# A nanobody on a charged and greasy face of 3-dehydroquinate synthase

The surface covered by this binder is a mixed one: a helix offering an aromatic ring, a greasy side chain and small polar groups lies beside strands that carry both acidic and basic residues. It belongs to 3-dehydroquinate synthase from Tetragenococcus, an enzyme of the shikimate pathway, and the chain used may be only one domain of it. The binder is a nanobody of 118 residues. Structures and outcomes alike were computed, and nothing here was measured at the bench.

Target sequence: MICCSKKIYQNVVFLDQTIVQQQIDEKLLDLQLLIKTGLVSDYSFLQRLFKSFPTRKQLQQSSFIAFVEDAIQLHQHYASIIASYGTTFEKAFYLTENGHLLSAHMKRLLGLLLQLFWNLELNDVTFQIKNFMLWLKKLGYLLELPATLSVGEYLEQVLTLQKEKSMLVLSDIGEIGYRQVADERTVINAIERYQKIISEI

Starting nanobody: QVQLVESGGGLVQAGGSLRLSCAASGSTSNIVSMGWYRQAPGKQRDFLAVINSRGRTNYADSVKGRFTISRDNAKNTAYLQMNSLKVEDTAVYYCAALQLGEDPKDYWGQGTQVTVSS

Modelled complex:
């Protein structure tokens, strides 16, 4: 949770050399944090990321130093909320045998995306989720849940973890909202919709 | 610390209206949202409505079109206007606030009873 905020701040401290010289896989890891920052706290920031980096090729050829500077400002105001979004679903992978085999970055990405899909089960947000997921695929993110993941075991871990702290719900993309106790049906629907969209793109 | 005090609950006939108020006091800086929940006996606490500091609102499907949340930022007060009340709306209504900080903090009011008679 705090680690996401520190990572963005650390990247800003070393902007001139680390971001410009990064290999594409390292850029994807940093961009993942920027995408999360926009999703949680600033939709126009997310839109600028999409417009600037529509494919992997543009990302390879570009610096995103100005986006990192803007993200630092957003984290000064929203760090705890940005850090916490997606973490219930992320932690559930660690507690699920075949989910444990995912890399830390994959757990974080899939946790963020599954919480977003759950959020969309709860309110009428006009977000083009299929286009967003296609964009992530074009950038080169791996989006599939492990084929060996027991969805039942994973679901049980999510529901258990959220007992201690109900999950955050965005009122709109980029706008902090409220907390909601997840019920089993909305989590199942989120996972099923996620898998359906990934199969279609 | 933030204290939330609800008012405006009571007995009302079906089809009637009530307006709930929730006043926040204490260290109220960085309250990012205020919202309303309700709990009927033997049931879980249900989300009803929220308004965030930018004025964005969200409603549960069960109350959409009948309930309206609003906020007076100068008074740190949220309001829930409840119209076309049904017997099923009978519950204890809770105000909640989400405050940013190193860790986000949730505050709850004591609750106010709303009873809708047929």
């Amino acid at each position: 949770m705090i680690c996401c905020s520190k990572k963005i701040y650390q990247n800003v401290v070393f902007l001139d050399q680390t971001i410009v010289q990064q290999q594409i896989d390292e850029k994807l890891l940093d961009l993942q944090l920027l995408i999360k920052t926009g999703l949680v706290s600033d939709y126009s920031f997310l839109q600028r990321l999409f417009k600037s980096f529509p494919t992997r090729k543009q990302l390879q050829q570009s610096s995103f130093i100005a986006f990192v500077e803007d993200a630092i400002q957003l984290h000064q105001h929203y760090a705890s909320i940005i850090a916490s979004y997606g973490t219930t679903f992320e932690k559930a992978f660690y507690l699920t045998e075949n989910g444990h085999l995912l890399s830390a970055h994959m757990k974080r990405l899939l946790g963020l995306l599954l919480q977003l899909f759950w959020n969309l089960e709860l309110n009428d947000v006009t977000f083009q989720i299929k286009n967003f997921m296609l964009w992530l695929k074009k950038l080169g993110y791996l989006l599939e849940l492990p084929a060996t993941l027991s969805v039942g075991e994973y679901l049980e871990q999510v529901l258990t973890l959220q007992k201690e702290k109900s999950m955050l719900v965005l009122s709109d993309i980029g706008e902090i909202g409220y907390r909601q106790v997840a019920d089993e049906r909305t989590v199942i629907n989120a996972i099923e919709r996620y898998q359906k969209i990934i199969s279609e793109i | 610390q933030v204290q939330l005090v609800e008012s405006g609950g009571g007995l009302v006939q079906a089809g009637g209206s009530l307006r709930l108020s929730c006043a926040a006091s204490g260290s109220t800086s960085n309250i990012v949202s205020m919202g309303w929940y309700r709990q009927a006996p033997g049931k879980q606490r249900d989300f009803l409505a929220v308004i965030n500091s930018r004025g964005r609102t969200n409603y549960a499907d069960s109350v959409k079109g009948r309930f309206t949340i609003s906020r007076d930022n100068a008074k740190n007060t949220a309001y829930l206007q409840m119209n076309s009340l049904k017997v099923e709306d009978t519950a204890v209504y809770y105000c909640a606030a989400l405050q940013l900080g190193e860790d986000p903090k949730d505050y709850w009011g004591q609750g106010t009873q709303v009873t809708v008679s047929s």

Numbering runs sequentially along each chain as shown, so the nanobody numbers follow no antibody scheme.

On the target, the helix contributes Y78, S80 and I81, and the strands contribute S171, D172 and the run from E175 to Q180. In the starting model, the nanobody's CDR1 sat over I176 and G177. CDR2 lay across S171, D172, E175 and Y178, with R56 paired to the two acids. CDR3 reached the helix through L100, G101 and P104, while D106 formed a salt bridge with the target's R179. Each candidate below was compared with the reference, meaning the best design up to that point.

## 1. S33->A

With S33->A in place, binding to the target was predicted to be weaker than for the reference. S33 is in CDR1, and its side chain hydrogen-bonded to the backbone of the target's G177. Alanine has no hydroxyl, and only a slight contact with G177 remained. The missing hydrogen bond is the likely reason. The starting design stayed the reference.

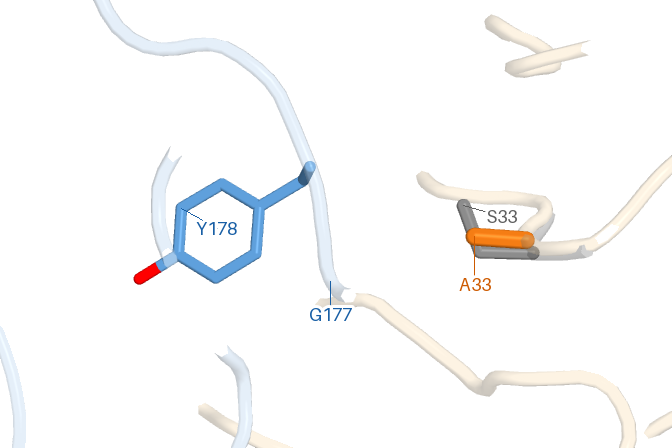
S33->A in close-up, with the old side chain in gray, the new one in orange and target residues G177 and Y178 in blue. Dashes in these pictures mark polar contacts in a single prediction; the text goes by what most predictions agree on, which may be fewer bonds.

## 2. N58->H

The N58->H mutation was predicted to weaken affinity for the target, and by a large margin. N58, in CDR2, hydrogen-bonded through its side chain to both the backbone and the side chain of the target's S171, and it also rested against S171 and Y178. With histidine, the model did not settle on a trustworthy placement, so there are no dependable new contacts with which to explain the drop. The reference was unchanged.

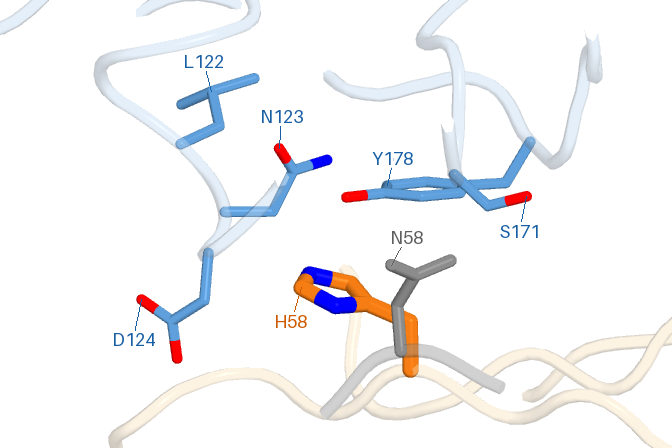
N58->H in close-up, with target residues L122, N123, D124, S171 and Y178.

## 3. V32->F

V32->F was a downgrade to predicted binding. V32 is a CDR1 residue that lay against the target's I176, and phenylalanine did the same. The differences appeared elsewhere: the nanobody's R56 lost its salt bridge with E175, and K64 lost its own with D124. The larger ring may have shifted the binder slightly at the expense of those charge pairs, though the model does not prove it. The starting design was kept.

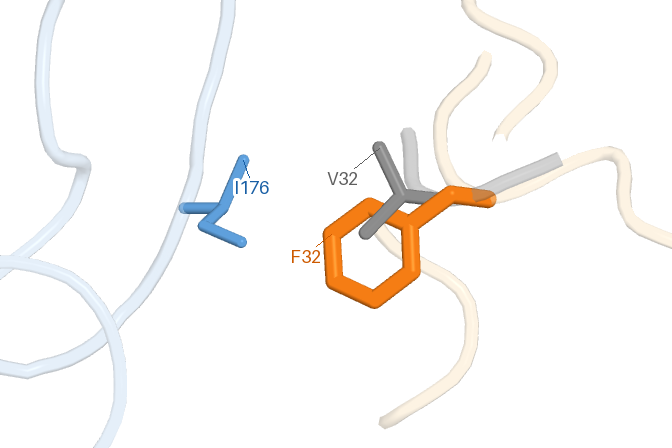
V32->F in close-up, with target residue I176.

## 4. V50->T

V50->T was scored as a predicted loss. V50, in CDR2, sat against the ring of the target's Y178, and threonine kept that contact. The two side chains are close in size, but threonine swaps a methyl group for a hydroxyl. A plausible reading is that the aromatic ring prefers the greasier neighbor. The reference stood.

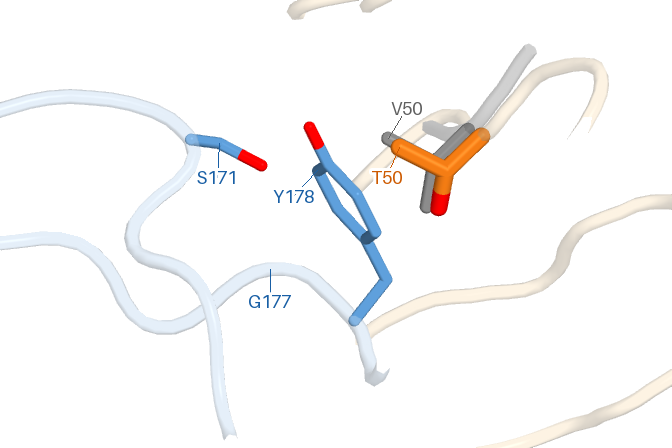
V50->T in close-up, with target residues S171, G177 and Y178.

## 5. N58->Y

The interaction made by the N58->Y candidate was predicted to lose a great deal of strength against the reference. This is the CDR2 position whose asparagine held S171 and touched Y178. Tyrosine can also hydrogen-bond, and its ring could in principle suit Y178, yet the model found no placement it could commit to. The contacts therefore leave the result unexplained. The mutation was not carried forward.

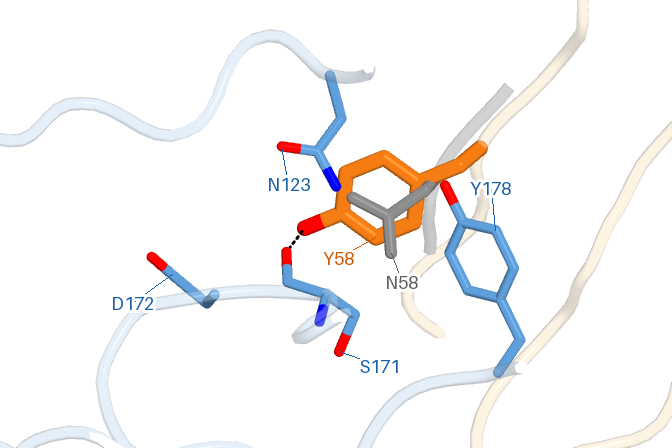
N58->Y in close-up, with target residues N123, S171, D172 and Y178.

## 6. N58->Q

Predicted binding with N58->Q worsened, again by a large margin. Glutamine carries the same amide as asparagine on a side chain one carbon longer. Even so, the model gave no reliable position for it against S171 and Y178. Keeping the amide was evidently not enough in this background, but nothing firmer can be drawn from an uncertain pose. The starting design remained the reference.

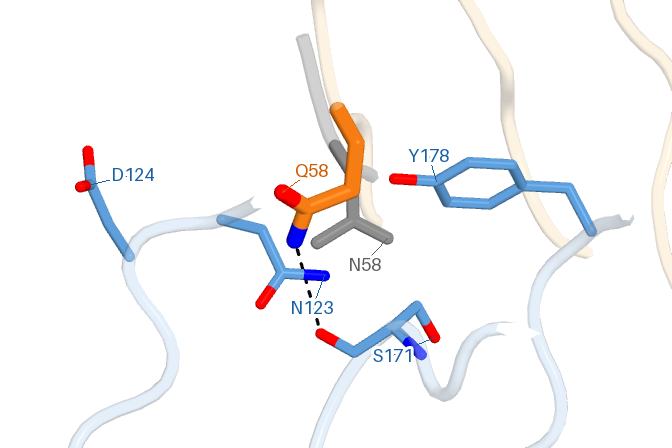
N58->Q in close-up, with target residues N123, D124, S171 and Y178.

## 7. L98->F

With L98->F in place, binding to the target was predicted to be weaker than for the reference. L98, in CDR3, made only slight contact with the target's L168, I176, G177 and R179. Phenylalanine settled more firmly against I81 and I176, which on its face looks like an improvement. The contacts do not explain the loss, and the case is a reminder that more greasy contact need not mean a better prediction. The reference was retained.

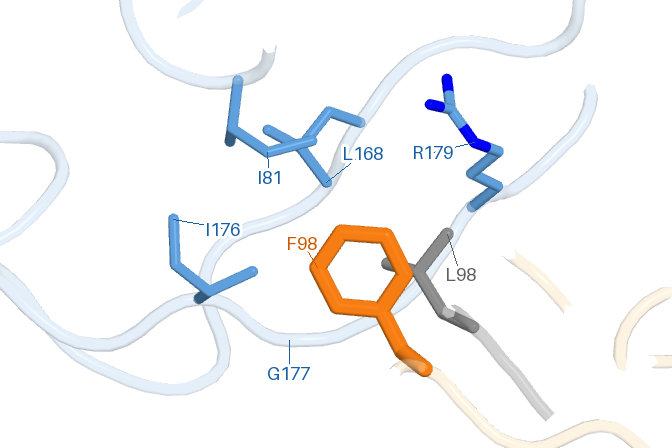
L98->F in close-up, with target residues I81, L168, I176, G177 and R179.

## 8. P104->D

The P104->D mutation was predicted to improve affinity for the target. P104 is in CDR3 and had rested against S80 and I81 on the target's helix. Aspartate still touched I81, its backbone hydrogen-bonded to S80, and its side chain formed salt bridges with K165 and R179. A negative charge placed between two positive ones is the probable source of the gain. This candidate became the new reference, so D104 was present in what followed.

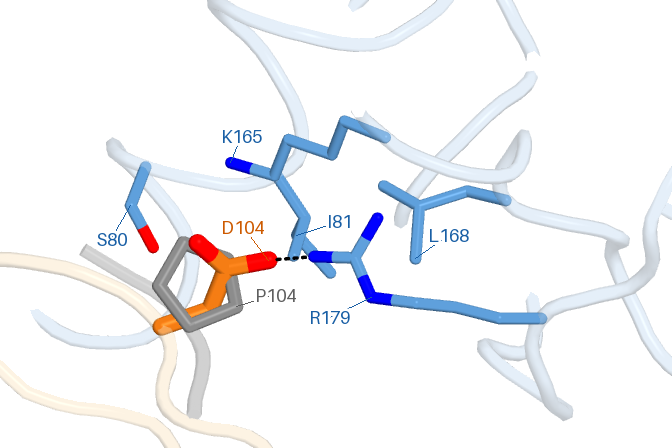
P104->D in close-up, with target residues S80, I81, K165, L168 and R179.

## 9. S33->L

S33->L was a large downgrade to predicted binding. In the reference, the S33 side chain still hydrogen-bonded to the backbone of G177. Leucine, like alanine, cannot make that bond, and it is bulkier as well. The model reached no confident placement, so the lost hydrogen bond is a reasonable suspect rather than a demonstrated cause. The P104->D design stayed the reference.

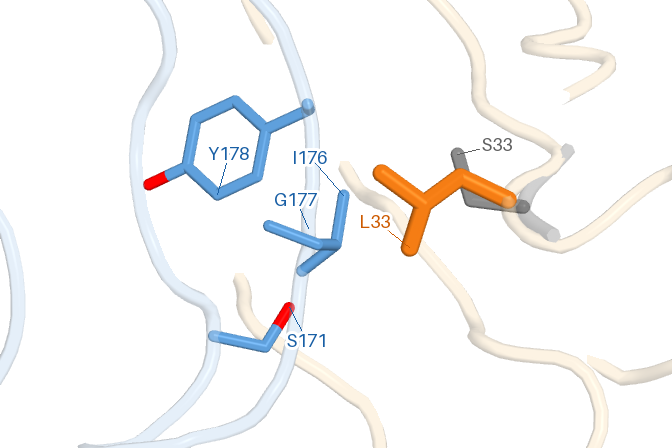
S33->L laid onto the earlier design's pose, with target residues S171, I176, G177 and Y178.

## 10. N58->H

N58->H, tried earlier on the starting design and now alongside D104, was scored as a large predicted gain. The asparagine's hydrogen bonds to S171 were gone, and the histidine packed against N123, S171 and Y178. Around it, V50 now also touched G177, and the R54 side chain hydrogen-bonded to the backbones of S41 and G174. In exchange, R54 gave up its packing on E175 and R56 its packing on S171.

Histidine's flat, polar ring may suit this mix of polar and aromatic neighbors. Since the same mutation had fared badly without D104, its value seems to depend on the background. The candidate became the new reference.

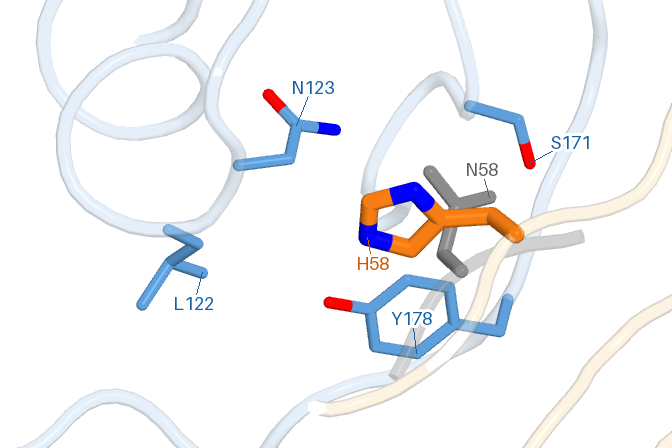
N58->H in close-up, with target residues L122, N123, S171 and Y178.

## 11. S53->K

The interaction made by the S53->K candidate was predicted to lose a great deal of strength against the reference. S53 is in CDR2 but had no steady contact with the target. Lysine brought length and a positive charge, and the model could not place the complex with confidence. No contact accounts for the size of the drop. The reference did not change.

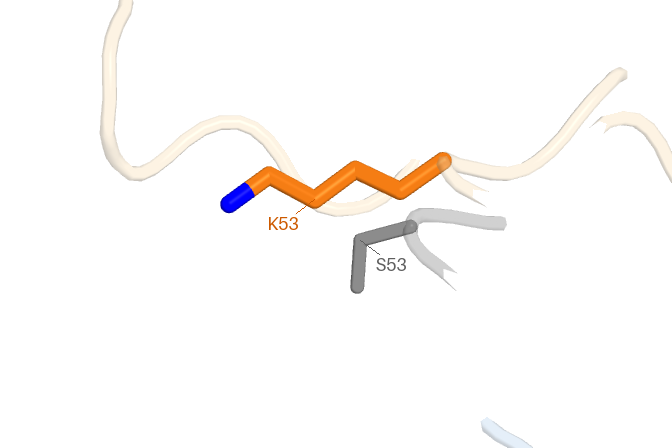
S53->K in close-up, with no target residue close enough to be drawn.

## 12. V32->D

Predicted binding with V32->D improved. The CDR1 valine had lain against I176, whereas the aspartate made only slight contact with Y78 and I176. Direct contact at this position therefore shrank. The one gain elsewhere was a hydrogen bond from the backbone of the nanobody's G101 to S80. That bond may contribute, but the link to residue 32 is unclear. The candidate became the new reference, now carrying D104, H58 and D32.

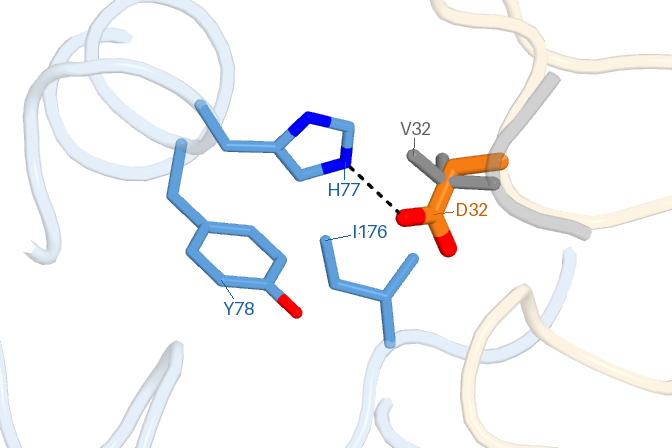
V32->D in close-up, with target residues H77, Y78 and I176.

## 13. D104->P

With D104->P in place, binding to the target was predicted to be far weaker than for the reference. By this stage D104 touched I81, hydrogen-bonded to S84, paired with K165 and R179, and made a backbone hydrogen bond to K165. Proline kept only packing on S80 and I81, and H58 also lost its contact with Y178. The loss of negative charge facing two basic residues is the likeliest reason. Aspartate stayed.

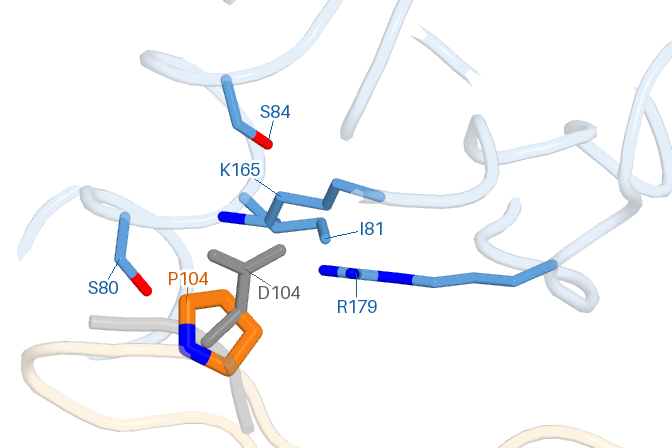
D104->P in close-up, with target residues S80, I81, S84, K165 and R179.

## 14. H58->S

The H58->S mutation was predicted to leave affinity for the target about as it was. H58 had hydrogen-bonded to N123 and packed on N123, S171 and Y178. Serine kept only the packing on S171. The histidine's extra contacts thus appear to add little in this background, where a small polar side chain serves nearly as well. The reference kept its histidine.

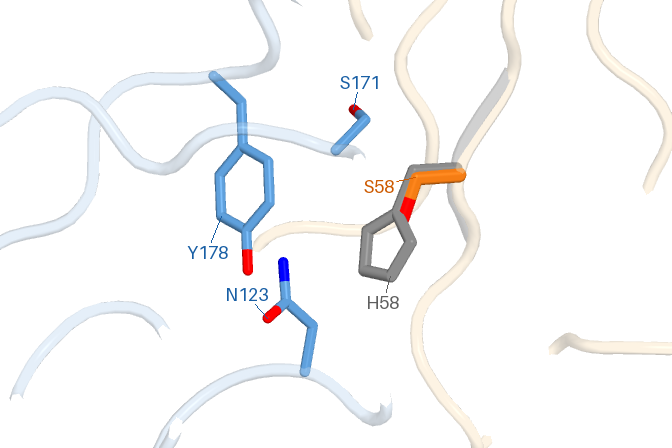
H58->S in close-up, with target residues N123, S171 and Y178.

## 15. G101->F

G101->F was a large downgrade to predicted binding. G101, in CDR3, used its backbone to hydrogen-bond to S80. Phenylalanine lost that bond and made only slight contact with S80. L100 and D104 both came away from I81, and D104 lost its hydrogen bond to S84, while L98 gained packing on R179. A bulky side chain in place of none probably pushed the loop off the helix. Glycine was kept.

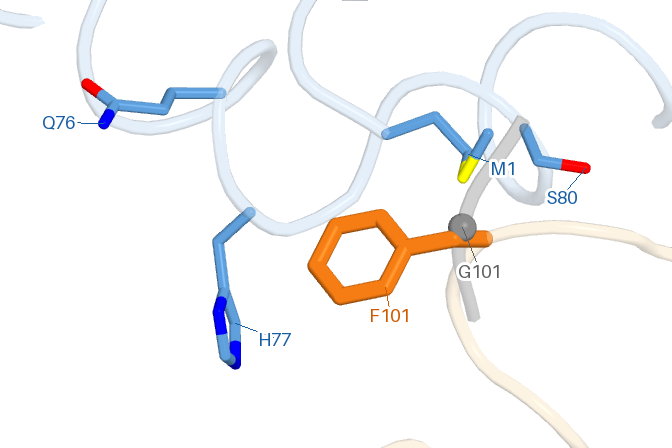
G101->F in close-up, with target residues M1, Q76, H77 and S80.

## 16. R54->N

R54->N was scored as a large predicted loss. R54, in CDR2, was a hub: its side chain hydrogen-bonded to Y78 and to the backbones of S41 and G174, packed on Y78, and formed a salt bridge with E175. Asparagine held no steady contact with the target. Nearby, N52 lost its hydrogen bond to E175, and R56 lost its packing and salt bridge with D172. Asparagine is shorter and uncharged, which plausibly accounts for the result. The arginine remained.

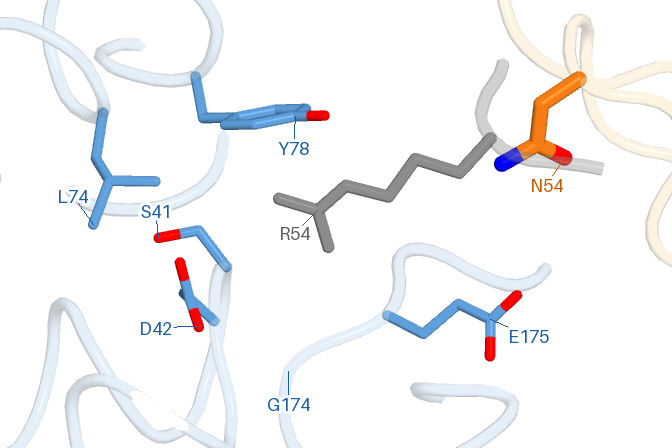
R54->N in close-up, with target residues S41, D42, L74, Y78, G174 and E175.

## 17. D106->E

The interaction made by the D106->E candidate was predicted to lose strength against the reference. D106, in CDR3, packed on R179 and formed a salt bridge with it. Glutamate has the same charge on a longer side chain, yet it kept the packing and lost the salt bridge. H58 also left Y178, L100 left I81, and D104 lost its bond to S84. The extra length seems to fit poorly here. The reference held its place.

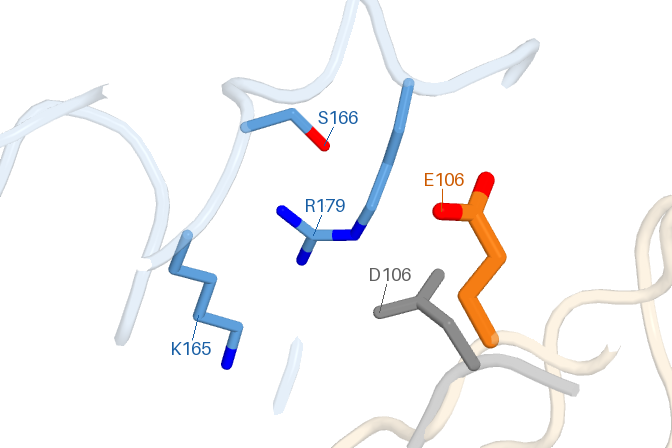
D106->E in close-up, with target residues K165, S166 and R179.

## 18. N30->D

Predicted binding with N30->D held at about the level of the reference. N30, in CDR1, made only slight contact with the target's H77, and aspartate did the same. With so little contact before or after, a neutral result is unsurprising. The reference was kept as it stood.

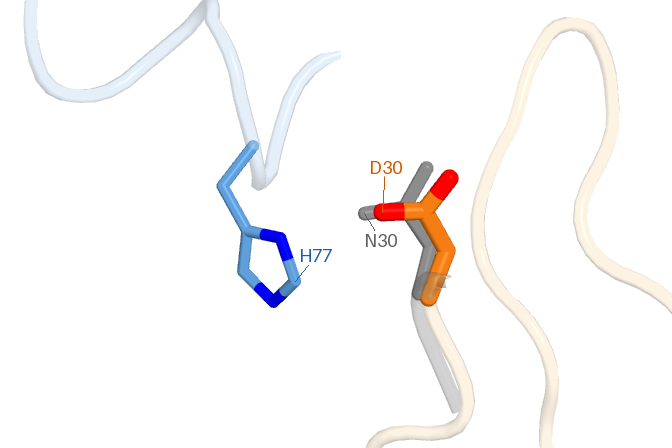
N30->D in close-up, with target residue H77.

## The final design

The best design of the run was P104->D+N58->H+V32->D, predicted to bind far better than the starting nanobody, with a confidently modelled interface.

Final nanobody: QVQLVESGGGLVQAGGSLRLSCAASGSTSNIDSMGWYRQAPGKQRDFLAVINSRGRTHYADSVKGRFTISRDNAKNTAYLQMNSLKVEDTAVYYCAALQLGEDDKDYWGQGTQVTVSS

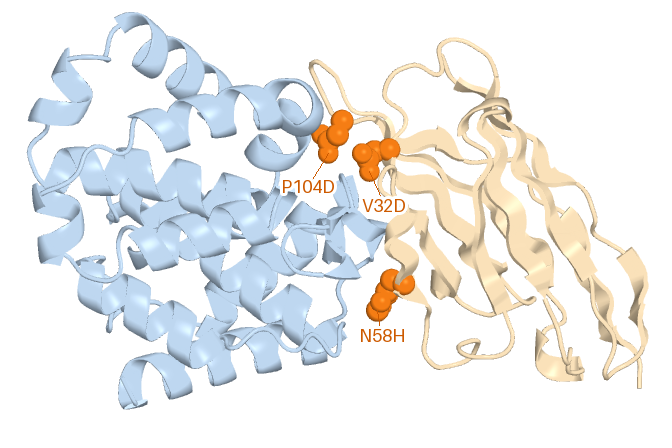
The whole final complex, with the target in pale blue, the binder in pale orange and the side chains that differ from the start as orange spheres.

## What this target wants from a binder

The predictions favor matching charge on both sides of the site. Facing the basic pair K165 and R179, they favor aspartate at binder position 104, supported by the gain on adding it and the large loss on removing it. They also favor aspartate at 106, where glutamate has the right charge but did worse. Facing E175, they favor a long, positive arginine at 54, which also reaches Y78 and the backbones of S41 and G174.

Smaller demands matter too. Position 33 favors serine, whose hydroxyl reaches the backbone of G177; alanine and leucine both lost out. Position 101 favors glycine, which lets the loop's backbone meet S80, and a bulky residue there is best avoided. Position 50 favors valine over threonine against Y178.

Other positions call for caution. At 58, histidine did well only once D104 was present, and serine later matched it, so the predictions do not single out one side chain. At 32, aspartate was favored and phenylalanine was not, for reasons the contacts leave open. Phenylalanine at 98 and lysine at 53 are best avoided, also without a clear explanation, while position 30 tolerated either asparagine or aspartate.